The target is an EthD domain-containing protein from Sordariomycetes.

Target sequence: MSDPSKGHVRIDHEFAHDYLSYDAGVTLQPCVKASCYFRRKPGVSFDHFTKHWASVHADLTVAAPPFAQYNVLRYVQHHTSPAAKARLAKMGQQVLDFDGCSTLWFRNWDDYEQFFTAPDFSELVADGDLFMDTSSVTVYAGHDMIAFGKGHPGIDTSDGIAQPNTAEG

Starting nanobody, numbered sequentially along the chain: QVQLVESGGGLVQAGGSLRLSCAASGSTFPPIIMGWYRQAPGKERELVAAINSNDGNTYYADSVKGRFTISRDNAKNTVYLQMNSLKPEDTAVYYCAARRINSFKLYWGQGTQVTVSS

Predicted complex (target, then binder):
């Protein structure tokens, strides 16, 4: 049956890369990757938004007890700017209506849930309310499939944070 | 859509006790993380205590550990802060705050004054 509404339909495709072929299987990275998108708080300049996020808010996040307690493996901020948005608009791109994206990696869904439900995570929410529109936060989460390039180096090593999160922070 | 009503503030002598209450009401979603912040004049607002009603986990600021106890009556969507051995440094407006487990939005009460006199 060649009906994609009923399940996966194989087609006669000549694969250039054996590791992407049907028989190679799909390898998802085991870590949960969660991206949180948000907008700048009305009345806050882009300059303050960006700098507070990258400095004070980043430091509070990495130093927070639940960050270490629930094994956050990697924390990355994806920064844009009015200039970057203008470039995309000039190209005719449809762009997300957000001003920033924080991405965190967890060992599993339990760590993800416990991190965001920790009682003192509310301190990060409170700091966020000073510079971002906390009602705009939108989450996309799942697992990466590395189709090309180096994977996150086991997610568990020094690929973006050279050391594990510690209380000395 | 979430309303928080604090009570129990007042004036107390150093060494005394007060119990704050915060009742949450709203149409469809009870807050699961509730807590107390405080703000003294000229100071930044600080998280004092919080509780996750789902698993019972609590948080206390170092300055209040051993003196303050947070608790929750899940049936009434009410959180309590028992404040013992009060010090003049505890003088502040105390704000109840709440959020859903899956939300980054904090709801705030109007605050209640706690004044500890020497």
């Amino acid at each position: 049956m060649s009906d994609p509404s009923k399940g996966h339909v194989r087609i006669d495709h000549e694969f250039a890369h054996d590791y992407l072929s049907y028989d190679a299987g799909v390898t998802l990275q085991p870590c949960v990757k969660a991206s949180c998108y948000f907008r700048r708080k009305p009345g806050v300049s882009f300059d303050h938004f960006t700098k507070h996020w990258a400095s004070v808010h980043a430091d509070l996040t990495v130093a927070a007890p639940p960050f270490a307690q629930y094994n956050v493996l990697r924390y990355v901020q994806h920064h844009t700017s009015p200039a970057a948005k203008a470039r995309l608009a000039k190209m005719g791109q449809q762009v997300l209506d957000f001003d920033g994206c924080s991405t965190l990696w967890f060992r599993n869904w339990d760590d993800y849930e416990q991190f965001f439900t920790a009682p003192d995570f509310s301190e990060l929410v409170a700091d966020g309310d000073l510079f971002m529109d906390t009602s705009s936060v939108t989450v996309y989460a799942g697992h990466d499939m590395i189709a090309f390039g180096k994977g996150h180096p086991g997610i568990d090593t020094s690929d973006g944070i050279a050391q594990p999160n510690t209380a000395e922070g | 859509q979430v309303q928080l009503v604090e009570s129990g503030g007042g004036l107390v002598q150093a060494g005394g006790s007060l119990r704050l209450s915060c009742a949450a009401s709203g149409s469809t979603f009870p807050p699961i993380i509730m807590g107390w912040y405080r703000q003294a004049p000229g100071k930044e607002r600080e998280l004092v205590a919080a509780i996750n009603s789902n698993d019972g986990n609590t948080y206390y600021a170092d300055s209040v550990k051993g003196r303050f106890t947070i608790s929750r009556d899940n049936a009434k969507n009410t959180v309590y802060l028992q404040m013992n051995s009060l010090k003049p440094e505890d003088t502040a407006v105390y704000y109840c705050a709440a959020r859903r487990i899956n939300s980054f939005k904090l709801y705030w009460g109007q605050g209640t004054q706690v004044t500890v006199s020497s």

Binding has not been measured, and every structure and outcome here is a computed prediction.

The first mutant is N52L+N57E+R99K+L106V. In the binder's CDR2, Asn52 hydrogen-bonds to the backbone of target Thr117 and, like Asn57, touches Pro119. In CDR3, Arg99 hydrogen-bonds to target Ser122 and the Phe116 and Ala118 backbone and touches Phe121, while Leu106 rests on Val125 and Ala126. The mutant is predicted to bind much more loosely than the incumbent, our best design so far, which here is the starting nanobody. It has no reliable placement. Leucine cannot keep Asn52's hydrogen bond, but four mutations leave the cause open.

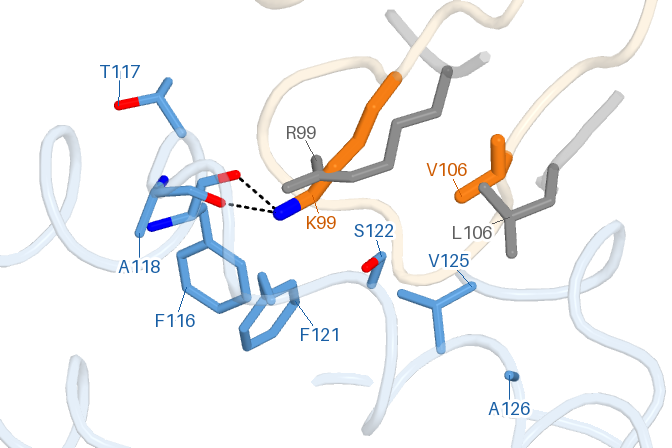
R99K and L106V near target Phe116, Ser122 and Val125, with old side chains gray, new ones orange and target residues blue. The close-ups each come from a single predicted structure, whose polar contacts are dashed; the text follows the consensus of the predictions, so the two can differ.

Next comes I51L+L106T. Binder Ile51 only grazes target Pro119, while Leu106 covers Val125 and Ala126. The pair is instructive because it severely impairs predicted binding, leaving no dependable model of the complex. A shorter, more polar threonine may cover that helical surface poorly, although I51L could also be responsible.

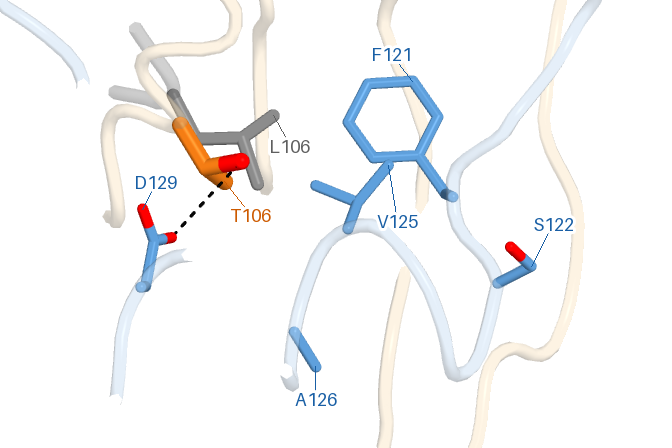
L106T beside target Val125 and Ala126.

A50Y+N52Y changes two CDR2 residues that touch target Pro119, including the asparagine bonded to Thr117. Judged against the incumbent, its predicted hold is far looser. The binding position becomes uncertain, perhaps because two large rings crowd the loop around Pro119.

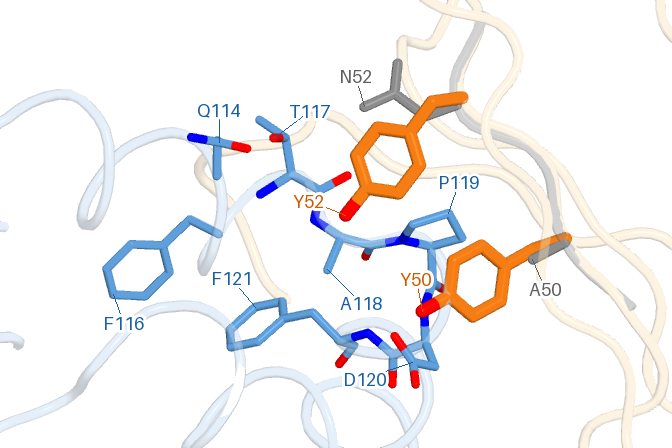
A50Y and N52Y, laid onto the earlier pose, near target Thr117 and Pro119.

Now consider I32V+I101L+S103P+F104W. Binder Ile32, in CDR1, and Ser103 have no lasting contacts. Ile101 touches target Thr117, and Phe104 lies against Phe116, Phe121 and Val137. The resulting nanobody is predicted to bind more tightly and becomes the incumbent, with all four mutations carried forward.

Binder Val32 now touches Thr117, which Leu101 leaves. Pro103 meets Phe116 and Phe121, and Trp104 spreads over Phe121, Val125, Met132, Thr134 and Val137. Elsewhere, binder Tyr59 gains a hydrogen bond to target Glu123, while binder Tyr37 loses one to the Ser122 backbone. Broader coverage of a largely hydrophobic patch plausibly explains the gain, though no single mutation can be credited.

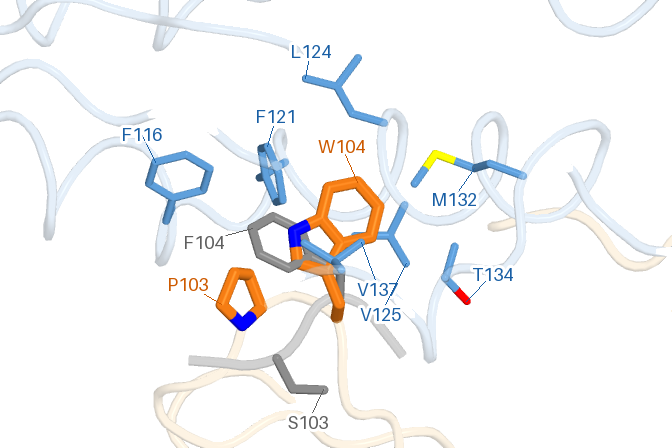
S103P and F104W beside target Phe116, Phe121, Val125 and Val137.

P31I+P103R replaces two binder prolines: Pro31, which has no stable contact, and Pro103, which lies on target Phe116 and Phe121. It deserves attention because predicted binding falls sharply. No convincing complex emerges. A charged arginine may suit the aromatic patch poorly, and losing either proline could loosen a loop.

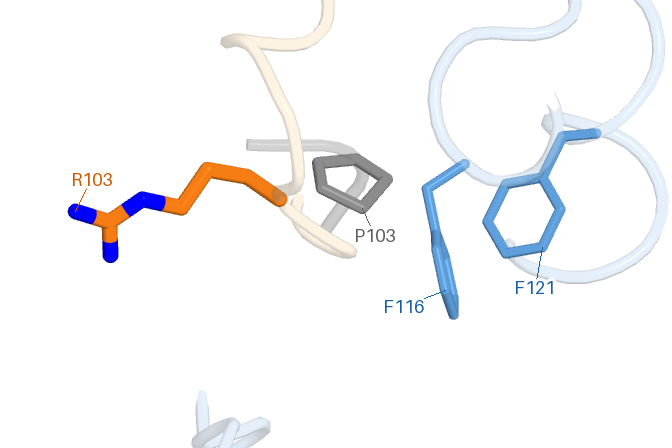
P103R beside target Phe116 and Phe121.

N52F alone replaces the asparagine that bonds to the target's Thr117 backbone and touches Pro119. Compared with the incumbent, the modelled grip is much weaker, and the binder has no settled position. This isolates position 52. Phenylalanine adds bulk and cannot make the hydrogen bond, so the site probably needs a compact polar side chain, which also fits the earlier leucine and tyrosine mutants.

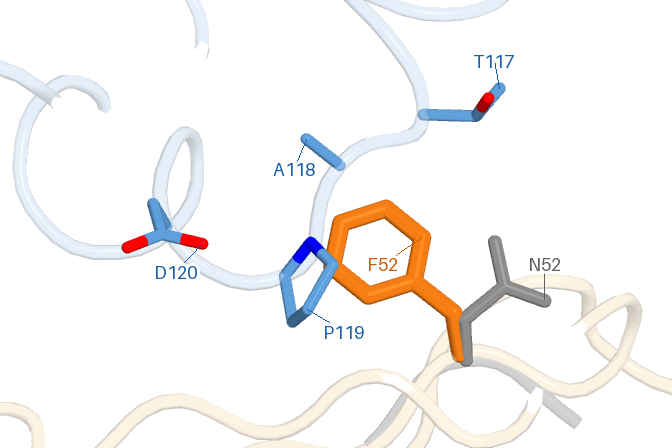
N52F, laid onto the earlier pose, near target Thr117 and Pro119.

In N57D+T58F+L101H+P103S, the outgoing Asn57 touches target Pro119, and Thr58 brushes Pro119 and Asp120. Leu101 has no regular partner, while Pro103 meets Phe116 and Phe121. This combination is predicted to be a far looser binder than the incumbent. Its placement is unresolved. A new negative charge near target Asp120 might contribute, as might losing the proline's packing, though the starting design manages with Ser103.

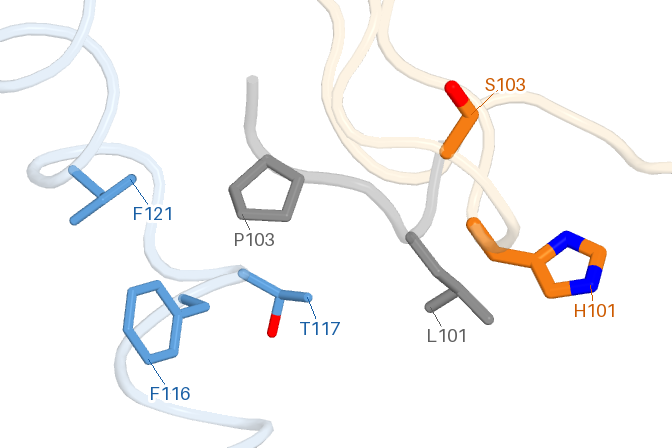
L101H and P103S, laid onto the earlier pose, near target Phe116, Thr117 and Phe121.

Take A50L+Y59L+L101M+P103D. Binder Ala50 touches target Pro119, and Tyr59 lies along Pro119, Asp120 and Glu123, hydrogen-bonding to the last. Leu101 has no steady contact, and Pro103 sits on the two target phenylalanines. The set merits a look because it weakens predicted binding.

Leu50 keeps Pro119, and Met101 reaches target Glu113 and Thr117. Leu59 loses Glu123, which bonds to binder Tyr37 instead, and Asp103 leaves the phenylalanines and only skims Val125. Trading nonpolar packing for a charge is a plausible cost, but it cannot be separated from the loss of Tyr59.

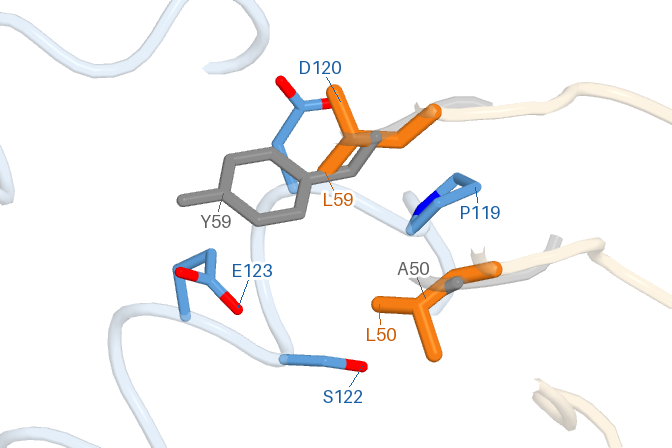
A50L and Y59L beside target Pro119, Asp120 and Glu123.

N52F+L101E+P103E+W104N alters the Thr117-bonded asparagine and three CDR3 residues. Of those, Leu101 has no fixed partner, while Pro103 and Trp104 cover the target patch around Phe121. Against the incumbent, the predicted hold is far looser, with no trustworthy arrangement of the chains. Polar replacements seem ill suited to that patch, but N52F alone already gives such a loss, so we learn little about them.

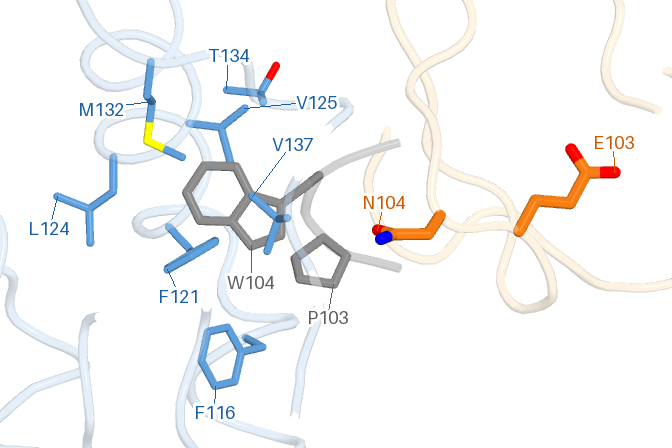
P103E and W104N, laid onto the earlier pose, near target Phe116, Phe121 and Val137.

N52Y+N57L replaces both CDR2 asparagines that touch target Pro119, one of them also bonded to Thr117. The resulting binder is expected to be much looser than the incumbent and cannot be positioned with confidence. Tyrosine has a hydroxyl, but probably holds it too far out to substitute for Asn52. The effect of Leu57 remains unknown.

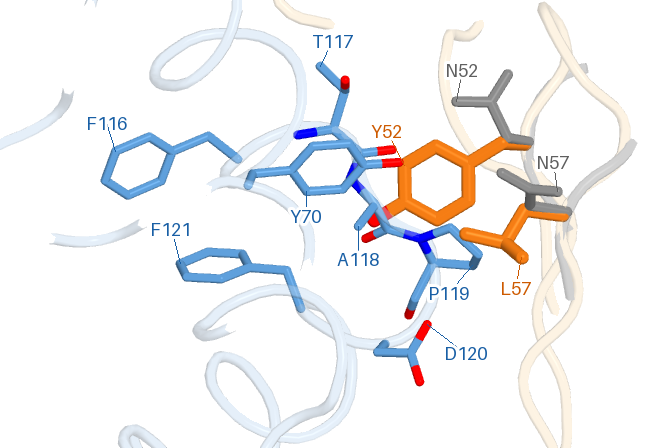
N52Y and N57L, laid onto the earlier pose, near target Tyr70, Thr117 and Pro119.

We turn to V32T+A50W+T58W+Y59H. Binder Val32 touches target Thr117, Ala50 touches Pro119, Thr58 grazes Pro119 and Asp120, and Tyr59 packs along that loop and bonds to Glu123. The mutant is informative because it greatly reduces predicted binding. No clear binding mode remains. Tryptophan may overfill position 50, where leucine still allows a complex, but all the larger residues tried there come with other mutations.

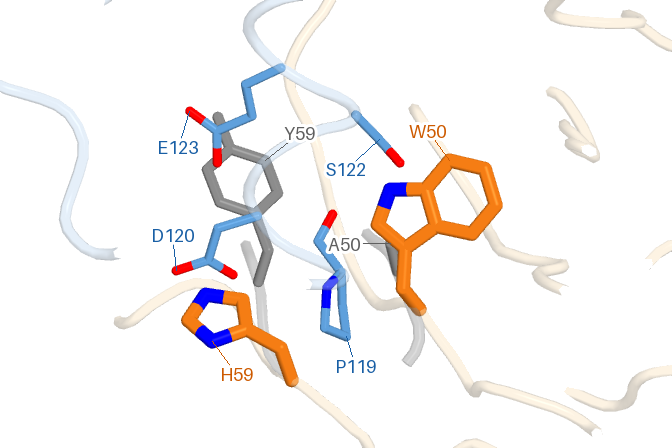
A50W and Y59H near target Pro119, Asp120 and Glu123.

W104Y changes only the tryptophan spanning target Phe121, Val125, Met132, Thr134 and Val137. Judged against the incumbent, the computed hold is much looser, and the complex is poorly defined. Size alone is an unlikely explanation, since the starting design has phenylalanine here. Tyrosine's hydroxyl may be unwelcome on this mostly nonpolar surface.

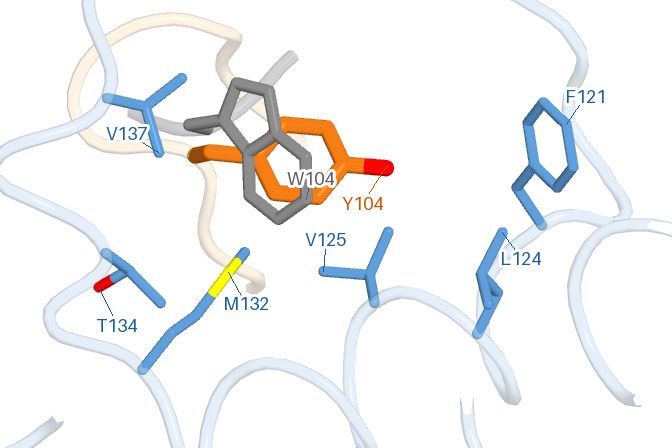
W104Y beside target Phe121, Val125, Met132 and Val137.

R99T replaces the arginine that hydrogen-bonds to target Ser122 and the Phe116 and Ala118 backbone. The resulting nanobody is predicted to bind far more tightly and becomes the incumbent.

Thr99 has no persistent contact, and binder Val32 and Leu106 lose their contacts with Thr117 and Val125, respectively. These losses do not explain the gain. One possibility is that burying a long, charged side chain beside target Phe121 costs more than its hydrogen bonds repay.

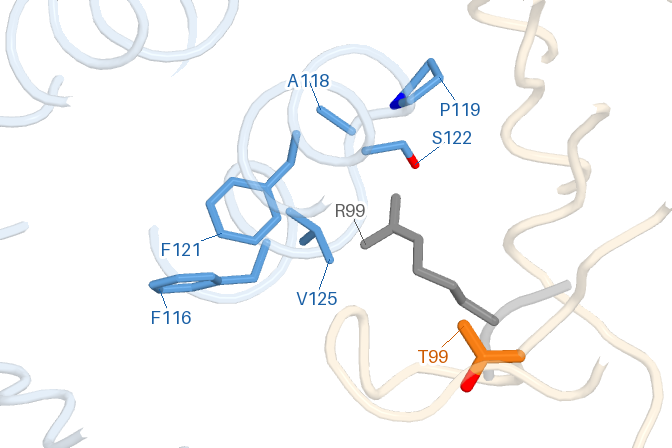
R99T near target Phe116, Ala118, Phe121 and Ser122.

S53P changes a CDR2 serine with no regular target contact. It is worth examining because it impairs predicted binding. Pro53 has no partner either, while binder Ile33 gains contact with target Pro119 and Trp104 with Met132. The contacts do not account for the loss, though proline might strain the backbone next to Asn52.

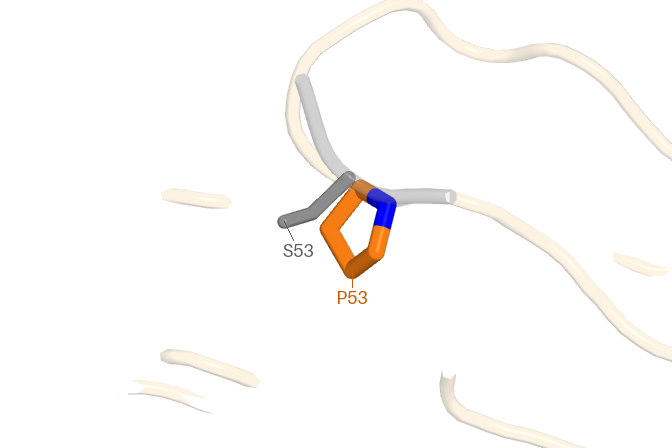
S53P, with no target residue close enough to draw.

W104Y is now tested with Thr99 in place, where the tryptophan contacts target Cys36, Phe116, Phe121, Val125, Val137 and Val139. Relative to the incumbent, the predicted grip is far weaker, with no reliable placement. The same result in two backgrounds supports the inference that this site prefers a broad ring without a hydroxyl.

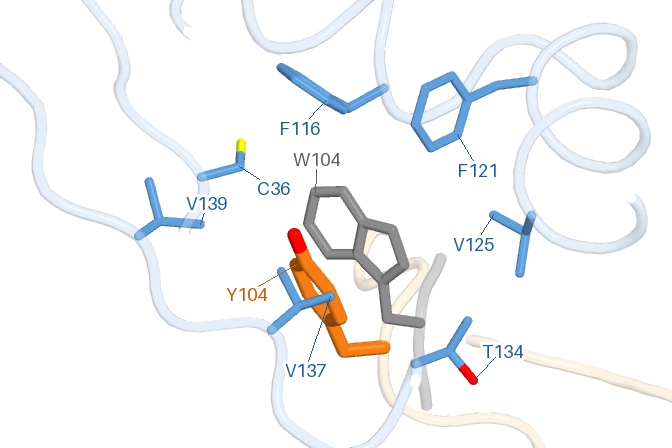
W104Y, laid onto the earlier pose, near target Cys36, Phe116, Phe121 and Val137.

P31I+R100Q changes a CDR1 and a CDR3 residue, neither in steady contact with the target. The pair yields a much looser predicted binder than the incumbent. The new side chains also lack partners, but the nanobody shifts. Among other changes, binder Leu47 trades target Ser122 and Glu123 for Asp120, and Tyr59 loses its bond to Glu123. Both mutants containing P31I fare badly, so Pro31 may support the loop's shape, although it is never changed alone.

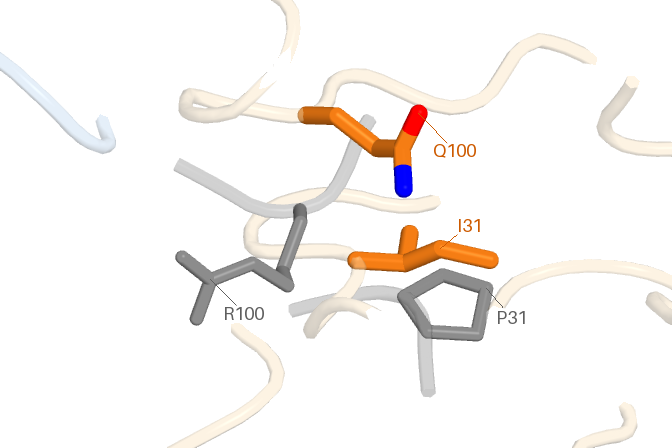
P31I and R100Q, with the old binder laid onto the new pose and no target residue close enough to draw.

T99F+R100Q changes two adjacent CDR3 residues, neither with a lasting target contact. It is worth a look because it improves predicted binding, and both mutations pass into the new incumbent.

Phe99 lies against target Phe121 and Val125, while Gln100 has no partner. The nanobody shifts, bringing its Val32 onto Thr117 and Ile33 onto Ala118 and Pro119, while Tyr59 loses Glu123. An uncharged ring probably fills the space vacated by arginine to good effect, though the contribution of R100Q is not isolated.

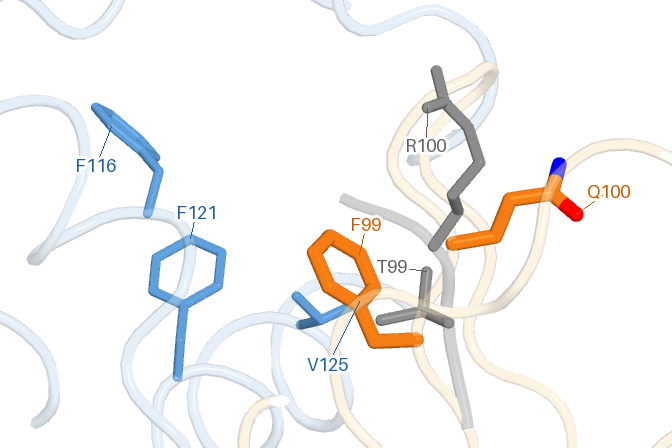
T99F and R100Q, with the old binder laid onto the new pose, near target Phe116, Phe121 and Val125.

D55L+F99A replaces Asp55, a CDR2 residue without a steady contact, and the ring resting on target Phe121 and Val125. Judged against the incumbent, the predicted hold is far looser, and no credible complex forms. Alanine may leave a gap, but threonine does well here without contacts, so disruption of CDR2 by D55L is also plausible.

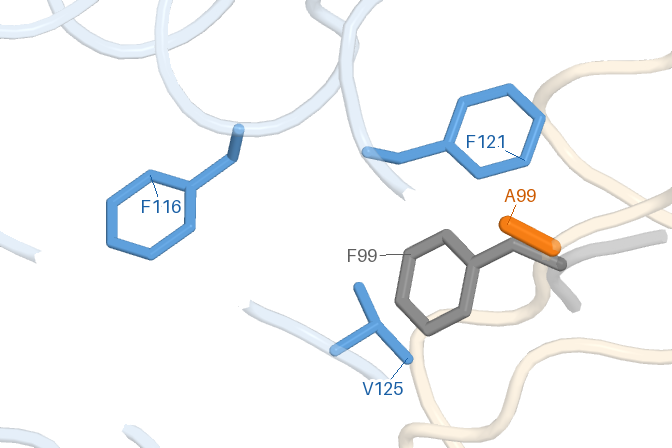
F99A near target Phe116, Phe121 and Val125.

The best design overall is therefore I32V+R99F+R100Q+I101L+S103P+F104W, relative to the start. It is predicted to bind far better than the starting nanobody, with a confidently modelled interface.

Final sequence: QVQLVESGGGLVQAGGSLRLSCAASGSTFPPVIMGWYRQAPGKERELVAAINSNDGNTYYADSVKGRFTISRDNAKNTVYLQMNSLKPEDTAVYYCAAFQLNPWKLYWGQGTQVTVSS

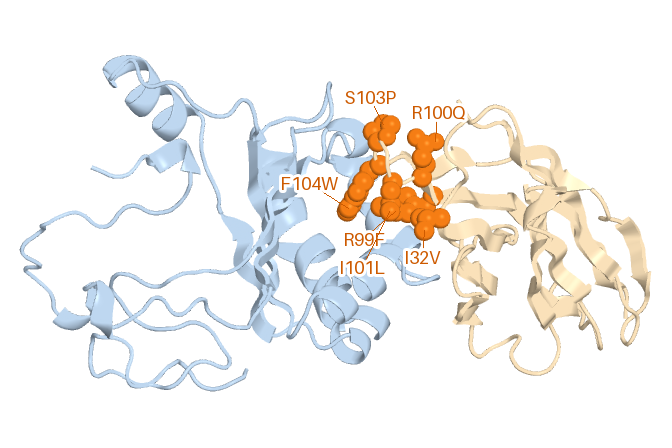
The whole final complex, with the target pale blue, the binder pale orange and side chains that differ from the start as orange spheres.

The predictions favor a binder that covers the target's hydrophobic patch with uncharged CDR3 side chains. Trp104 spans target Phe116, Phe121, Val125 and Val137, Phe99 adds a ring against Phe121 and Val125, and Leu106 covers Val125 and Ala126. Pro103 ends up against target Ser135.

Around target residues 117 to 120, the models favor a close fit with modest side chains. Binder Asn52 bonds to the Thr117 backbone, Val32 and Ile33 provide nonpolar contact, and Ala50 and Asn57 meet Pro119, with Asn57 also bonding to target Tyr70. Binder Tyr59 and framework Leu47 lie against Asp120, while framework Tyr37 hydrogen-bonds to target Ser122 and Glu123.

The clearest things to avoid, according to the predictions, are phenylalanine at binder position 52, tyrosine at 104, arginine at 99 and proline at 53. Other replacements of Asn52, bulk at 50, charge at 103, shorter side chains at 106 and loss of Pro31 also look unfavorable, but that evidence comes only from combined mutations.